Target, a GntR family transcription regulator from Alphaproteobacteria: MSIERSSPIPLYFQLAGELRAAIESGAYPPGSKLPTEGELCQQYDVSRSVVRQALQSLAHDNLIETERGRGAFVLERKVPIALVQQLDPLLESMAKAGFKLTTRVLKQERIKPPAHVAEQIGENDAVFLERLRYADGVVFLVVRNFLPYSRFPDLLQSKELEDVSLYQYLAKRYNAVATTGKRQVELARINEEAIAAQLHVEMNSYVLFNREVTYDQNKQVLEYYESWHHPDRTRLTIDLHRTY

Starting design, a 94-residue minibinder: SKVAEIKQAMSDKQFTELNKIMLEAMLDFVKEKGAKKLTEEEKKELDEKLLKVIEKFFKKNGFSLEGWSKEELDELVKTFKILGLQYNGAPSQN

The site spanned two helical patches of the target and the strands beside them. In the starting model, binder helix 2 ran from the patch around target Gln168 and Lys172 to the more hydrophobic one around target Leu91, Met94 and Ala95. Binder helix 4 also touched both patches, and the C-terminal tail reached the strands carrying target Arg131, Arg133, Glu223 and Tyr225. All structures and binding effects here were computed, not measured. Each mutant of the binder was made from, and compared with, the best design at that point, called the baseline.

The mutant p.Thr16Tyr + p.Lys43Arg + p.Ser92Asn + p.Gln93Phe was predicted to bind more tightly and became the baseline. Where Thr16 had only grazed target Val164, Tyr16 lay against target Val164 and Gln168 and hydrogen-bonded to Glu160. Arg43 preserved the salt bridge to target Asp88. In the tail, Asn92 added contacts with target Ile81 and Ala82, including a hydrogen bond to the Ala82 backbone, while Phe93 retained target Tyr167 and Arg133 and added Gln85 and Leu90. The larger side chains probably covered more surface, but no single mutation could be given the credit.

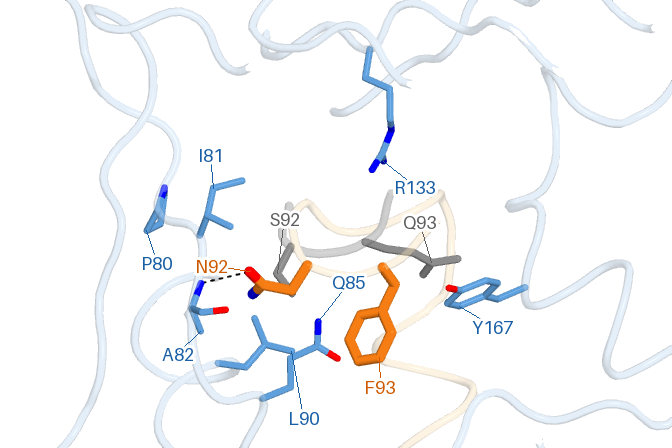
Binder p.Gln93Phe and p.Ser92Asn near target Ile81, Ala82, Gln85, Leu90 and Tyr167, with old side chains gray, new ones orange and target residues blue. Here and below, any dashes link polar atoms that lie close in one sampled model; only those that persist from model to model count as bonds in the text.

With p.Phe15Pro, the design was expected to be a much weaker binder, and the baseline stood. Phe15, in helix 2, had rested against target Lys172. The mutant could not be placed reliably, so its contacts were unknown. Proline removes both the aromatic ring and a backbone NH used in helical hydrogen bonding, and either loss could have mattered.

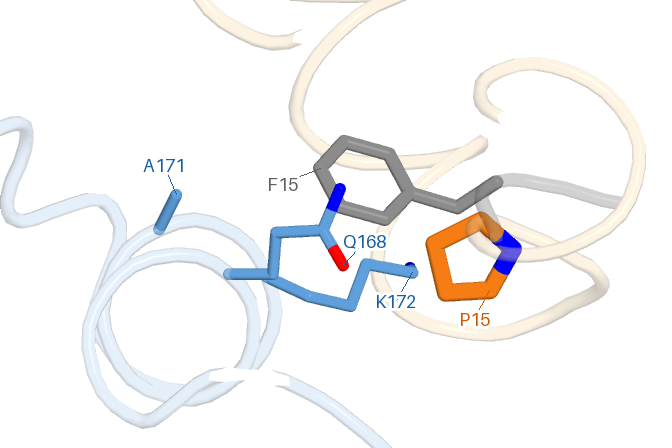
Binder p.Phe15Pro, laid onto the earlier design's pose, beside target Gln168, Ala171 and Lys172.

The pair p.Phe15His + p.Gln86Lys was strongly disfavored by the calculation and was dropped. In the baseline, Phe15 met target Lys172, while Gln86 in helix 4 lay against target Tyr167 and made a backbone hydrogen bond to target Ser165. No trustworthy complex emerged for the mutant. A smaller, more polar ring at position 15 or a new positive charge at 86 might each have been responsible.

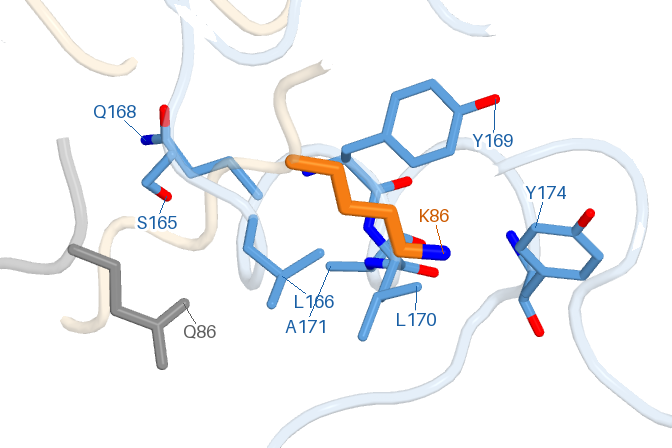
Binder p.Gln86Lys, superposed on the earlier pose, with target Ser165, Leu166, Gln168 and Ala171.

The combination p.Phe15Gln + p.Pro91Thr was expected to reduce affinity and was not kept. It put polar side chains in place of the ring against target Lys172 and the tail proline against target Val79 and Leu101. Again the binder's placement was uncertain, so a loss of nonpolar packing at either position was only an inference.

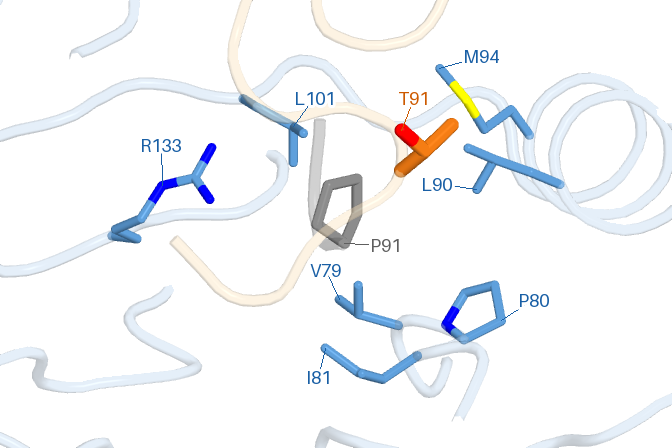
Binder p.Pro91Thr, overlaid on the earlier pose, among target Val79, Leu90, Met94 and Leu101.

The mutation p.Tyr87His left predicted binding about the same, and the baseline was unchanged. Tyr87, just past helix 4, had leaned on target Gln168, whereas the smaller histidine only brushed target Ser165 and Gln168. Binder Asn88 gained a hydrogen bond to the backbone of target Val164, which may have offset the lighter contact.

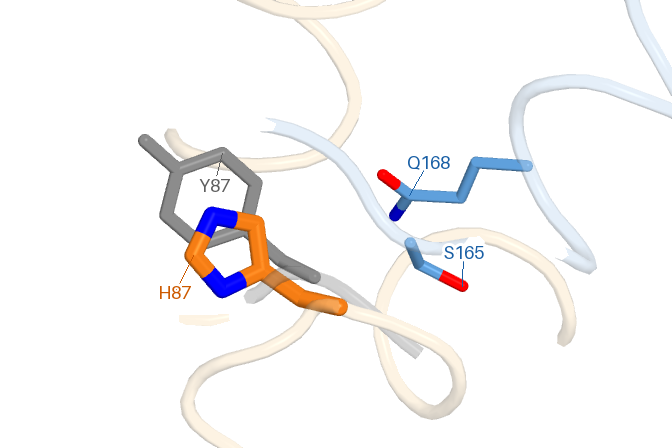
Binder p.Tyr87His next to target Ser165 and Gln168.

In helix 1, p.Lys7Ile was favored by the calculation and carried forward. Ile7 gave up the lysine's hydrogen bond to target Asn175, kept the backbone hydrogen bond to target Lys172, and now also packed against that residue. The methylenes of a lysine make a reasonable partner for a compact hydrophobic side chain, which may explain the gain. Elsewhere, binder Leu83 picked up target Ala171 and binder Phe93 reached target Leu83, although the hydrogen bond from binder Tyr16 to target Glu160 was among the contacts lost.

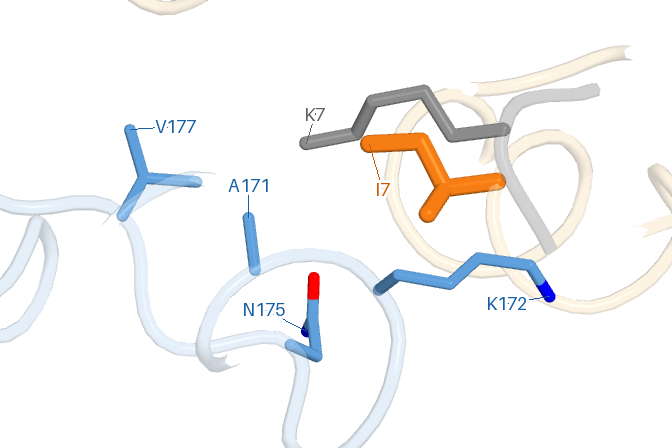
Binder p.Lys7Ile with target Ala171, Lys172, Asn175 and Val177.

The calculation was essentially indifferent to p.Asn88Lys, which was not adopted. In the tail, Asn88 had hydrogen-bonded to target Thr103 and the backbone of target Glu162. Lys88 gave up those bonds and lay along target Asp163, Val164 and Ser165, keeping its backbone bond to target Arg133. Binder Asn94 also lost a hydrogen bond to target Asn145. A positive charge beside an acidic loop may have roughly repaid these losses.

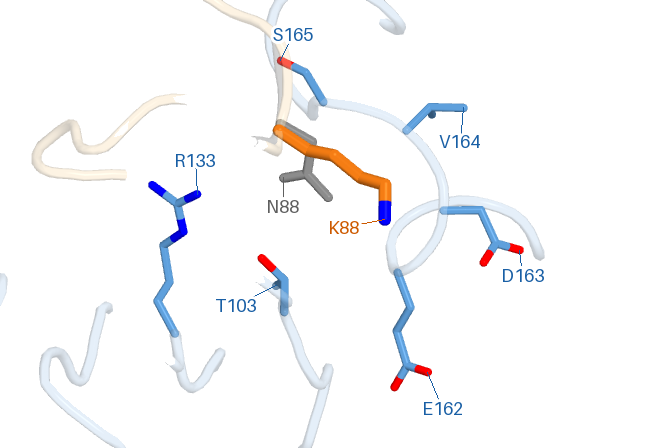
Binder p.Asn88Lys beside target Thr103, Arg133 and the stretch from Glu162 to Ser165.

Further along the tail, p.Ala90Val was expected to enhance affinity and joined the baseline. The local contacts did not explain this: Ala90 had touched target Met94 and made a backbone hydrogen bond to target Arg133, while Val90 only skimmed target Leu101 and Arg133. Binder Leu83 gained packing against target Gln168, and binder Asn88 lost its bond to target Thr103. A β-branched residue might have restricted the tail's conformation usefully.

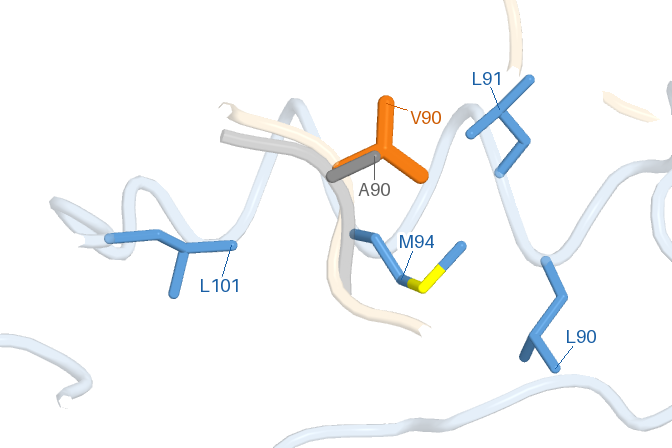
Binder p.Ala90Val near target Leu90, Leu91, Met94 and Leu101.

The helix 4 mutant p.Ile82Thr + p.Leu85Asp was predicted to bind far more weakly and was discarded. Position 82 made only glancing contact around target Val177 and Ala178 with either side chain. Leu85, however, had sat against target Leu91, and Asp85 instead touched target Pro89 and hydrogen-bonded to target Ser93. The cost of desolvating a carboxylate beside a hydrophobic patch seemed the likelier cause, though the mutations were not tested separately.

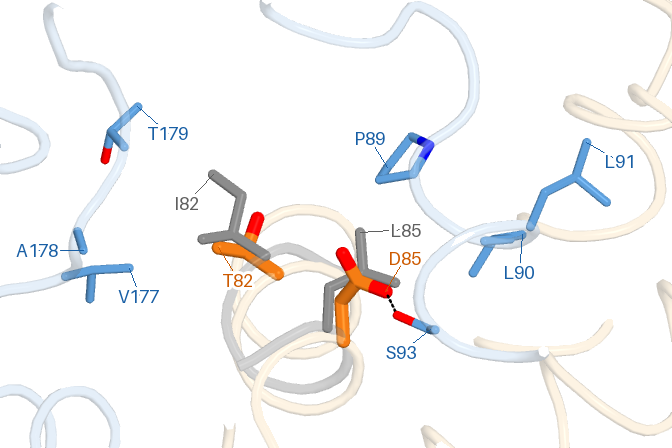
Binder p.Leu85Asp and p.Ile82Thr with target Pro89, Leu91, Ser93, Val177 and Ala178.

Tried on the baseline that now held Ile7 and Val90, p.Tyr87His was favored by the calculation and retained. Tyrosine and histidine both made only marginal contact with target Ser165 and Gln168, so the interface offered no clear reason. Since the same mutation had been neutral earlier, its predicted effect apparently depended on the surrounding sequence.

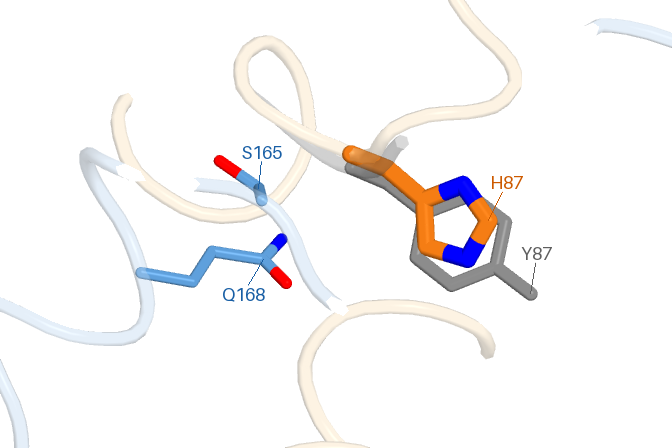
Binder p.Tyr87His alongside target Ser165 and Gln168.

The mutation p.Pro91Tyr was expected to reduce affinity sharply, so proline stayed. Pro91 had nestled among target Leu90, Met94 and Leu101, whereas Tyr91 left that cluster for target Gln85. Its neighbors shifted too: binder Asn88 lost its contacts with target Val164 and Ser165, and binder Phe93 lost target Val185. Despite some new contacts with target Tyr167, the result suggested that the small, rigid proline both suited this hydrophobic spot and set the path of the tail.

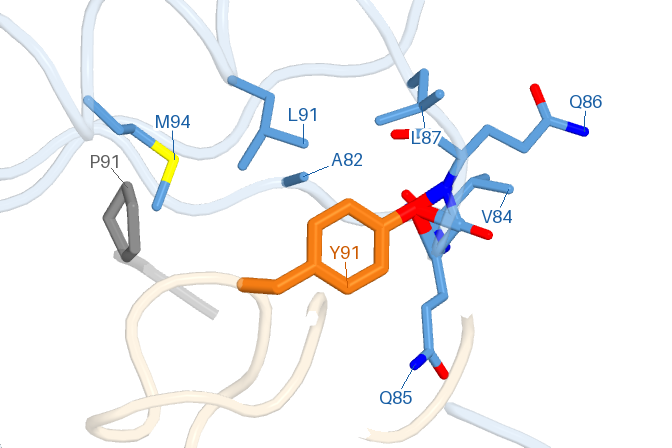
Binder p.Pro91Tyr, with the old binder laid onto the new pose, near target Gln85, Leu87, Leu91 and Met94.

Back in helix 2, p.Phe15Asn was strongly disfavored by the calculation and set aside. Phe15 had been lying across target Gln168, Ala171 and Lys172, and the mutant gave no dependable binding geometry. As a single change without proline's severe backbone constraint, it offered better evidence that the phenyl ring itself mattered. A short amide presumably could not cover the same nonpolar face of the target helix.

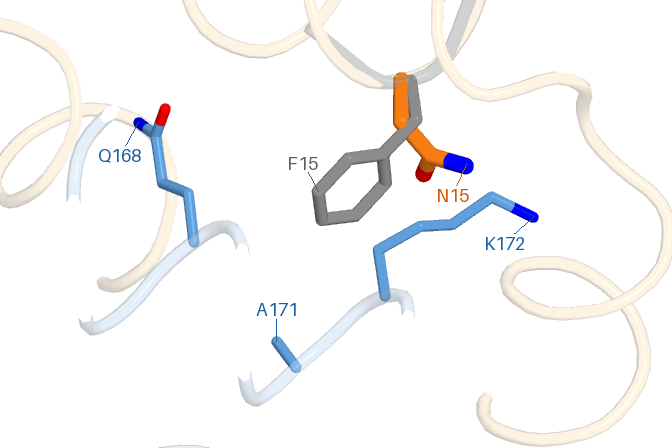
Binder p.Phe15Asn, placed on the earlier pose, with target Gln168, Ala171 and Lys172.

The mutant p.Ile7Phe + p.Phe15Trp + p.Lys37Arg + p.Phe93Met was expected to be a far weaker binder and was not pursued. In the baseline, Ile7 and Phe15 both touched target Lys172, and Lys37, in a loop, met target Asp88. Phe93 by then occupied a pocket lined by target Arg183, Val185, Asn210, Tyr225, His229 and Leu236. The mutant's model was too uncertain to read. Larger rings at 7 and 15 may have crowded each other, or methionine may have filled the pocket poorly, but the causes could not be separated.

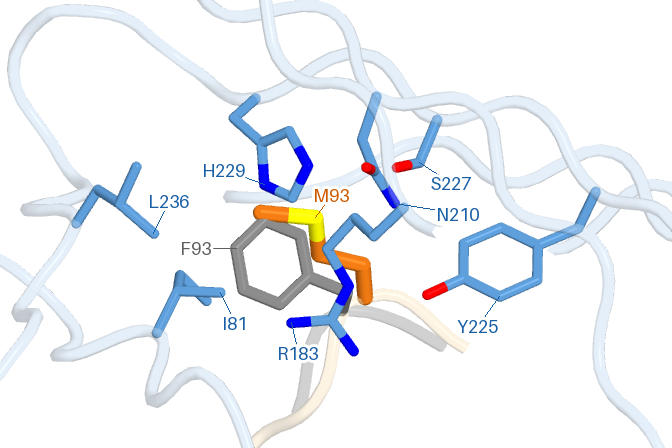
Binder p.Phe93Met amid target Ile81, Arg183, Asn210, Tyr225, His229 and Leu236.

On its own, p.Gln86Leu gave a design predicted to bind much more weakly, and glutamine was retained. Leu86 kept the backbone bond to target Ser165 and the contact with target Tyr167, and added target Val84, but it could not replace the amide's hydrogen bond to the backbone of target Ala178. Binder Leu83 also came away from target Gln168 and Ala171. That hydrogen bond probably helped seat the end of helix 4.

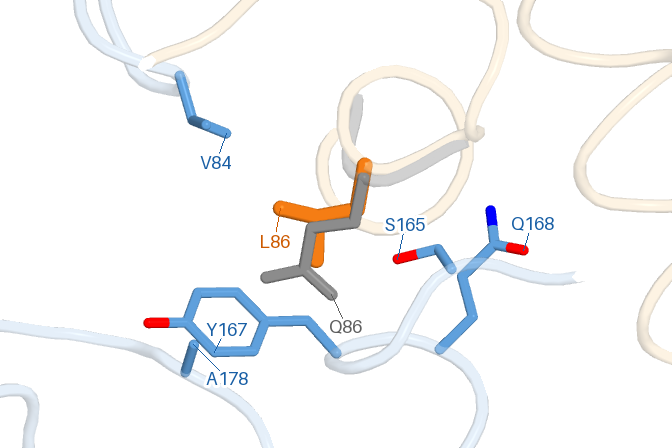
Binder p.Gln86Leu with target Val84, Ser165, Tyr167, Gln168 and Ala178.

Together, p.Ala35Lys + p.Asn88Lys were expected to enhance affinity, and both entered the baseline. Loop position 35 stayed peripheral, trading a faint contact with target Glu92 for one with target Pro89. Lys88 lay against target Asp163 and hydrogen-bonded to its backbone instead of that of Val164, while keeping target Arg133 and Ser165. Charge complementarity was a plausible contribution, but p.Asn88Lys alone had been neutral on an earlier baseline, so the gain could not be assigned to either lysine.

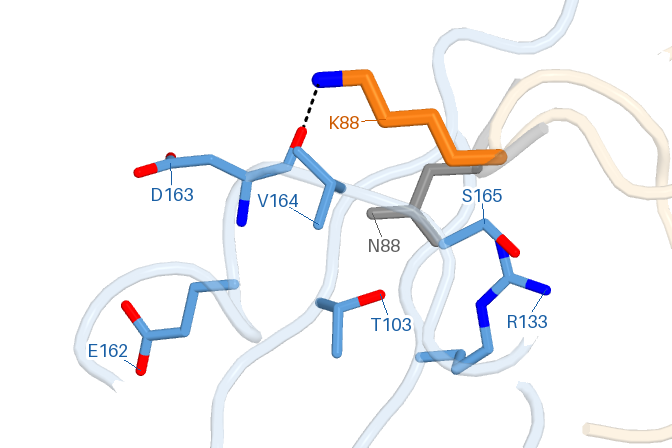
Binder p.Asn88Lys near target Arg133, Glu162, Asp163, Val164 and Ser165.

The tail mutation p.Phe93Pro was disfavored by the calculation and left behind. Of the target residues around Phe93, proline retained only Tyr225, instead touching target Leu141, Val143 and Ser227 and making a backbone hydrogen bond to target Arg131. Binder Asn92 and Asn94 both lost hydrogen bonds to target Arg133. Proline was probably too small for the pocket and may also have redirected the backbone.

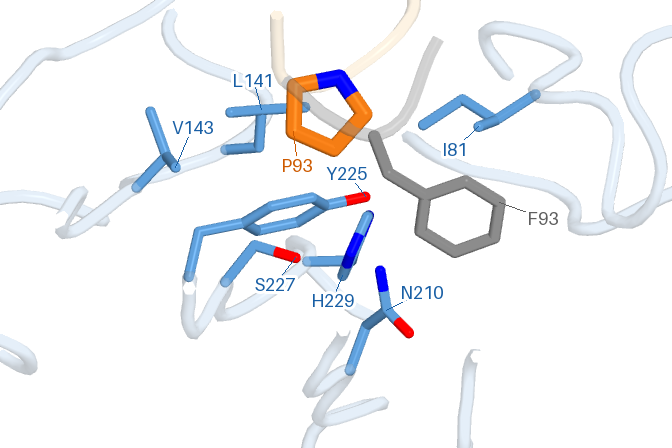
Binder p.Phe93Pro among target Ile81, Leu141, Val143, Tyr225, Ser227 and His229.

For p.Asn19Thr, predicted affinity hardly moved, and the baseline kept asparagine. Both side chains reached from helix 2 to target Gln168, and threonine added a hydrogen bond to it. Binder Leu38 gained target Leu87, while binder Asn94 lost its backbone bond to target Arg133. These changes may have cancelled, and a new hydrogen bond often yields little when it merely replaces one to water.

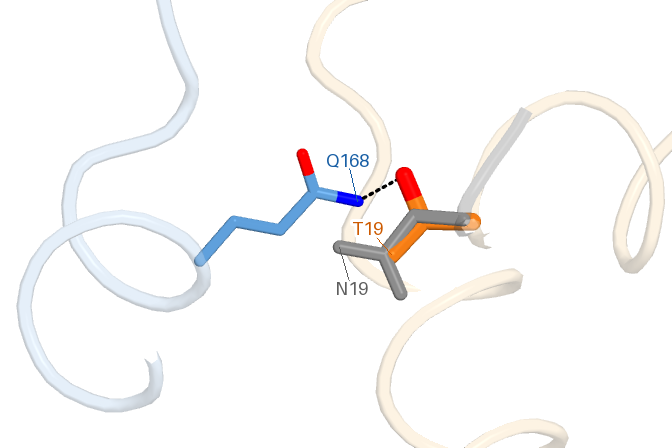
Binder p.Asn19Thr beside target Gln168.

The mutant p.Ile7Trp was predicted to bind far more weakly and was rejected. Trp7 hydrogen-bonded to the backbone of target Ala171 and touched target Val177, but abandoned both the packing and the backbone bond that Ile7 had made with target Lys172. Although some contacts formed elsewhere, binder Asp12 lost its salt bridge to target Arg173, and binder Ile82 and Leu83 lost target Val177 and Gln168, respectively. The bulky indole seemed to have displaced its neighbors.

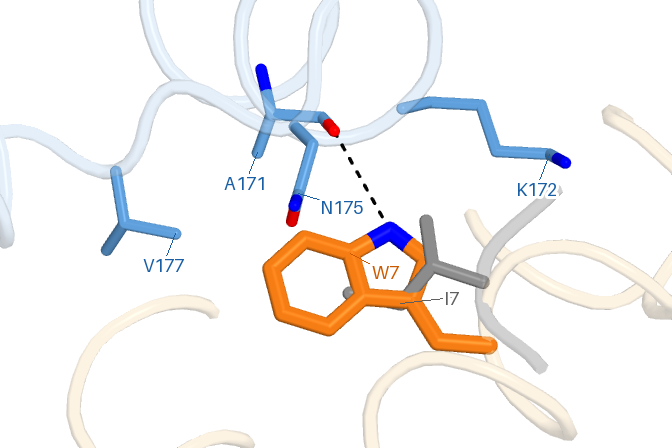
Binder p.Ile7Trp with target Ala171, Lys172, Asn175 and Val177.

The best design overall was therefore p.Lys7Ile + p.Thr16Tyr + p.Ala35Lys + p.Lys43Arg + p.Tyr87His + p.Asn88Lys + p.Ala90Val + p.Ser92Asn + p.Gln93Phe. It was expected to be a much stronger binder than the starting design, and its interface was modelled with confidence.

Final sequence: SKVAEIIQAMSDKQFYELNKIMLEAMLDFVKEKGKKKLTEEERKELDEKLLKVIEKFFKKNGFSLEGWSKEELDELVKTFKILGLQHKGVPNFN

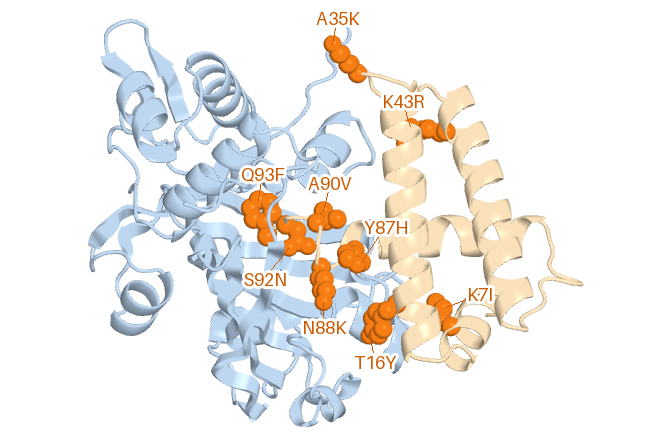
The whole final complex, with the target pale blue, the binder pale orange and the side chains that differ from the start as orange spheres.

Taken together, the predictions favored a binder that held both helical patches and laid its tail against the strands. Around target Gln168 and Lys172, they preferred a compact hydrophobic residue, isoleucine, at binder position 7 and phenylalanine at 15; every mutant that replaced Phe15 lost a reliable pose. Binder Asp12, Tyr16 and Leu83 supplied supporting contacts, and glutamine was preferred at 86, probably for its bond to the backbone of target Ala178. The patch around target Leu91 was met by nonpolar side chains, notably binder Leu27 and Leu85.

In the binder's tail, the predictions favored proline at 91 against target Leu101 and phenylalanine at 93 in the pocket by target Tyr225, with Asn92 and Asn94 hydrogen-bonding to the strands. His87, Val90 and the Lys35 and Lys88 pair were favored for less clear reasons. The changes to avoid, according to the models, were bulky rings at 7 or 91, proline at 15 or 93, polar replacements at 15, leucine at 86 and, less certainly, a negative charge at 85.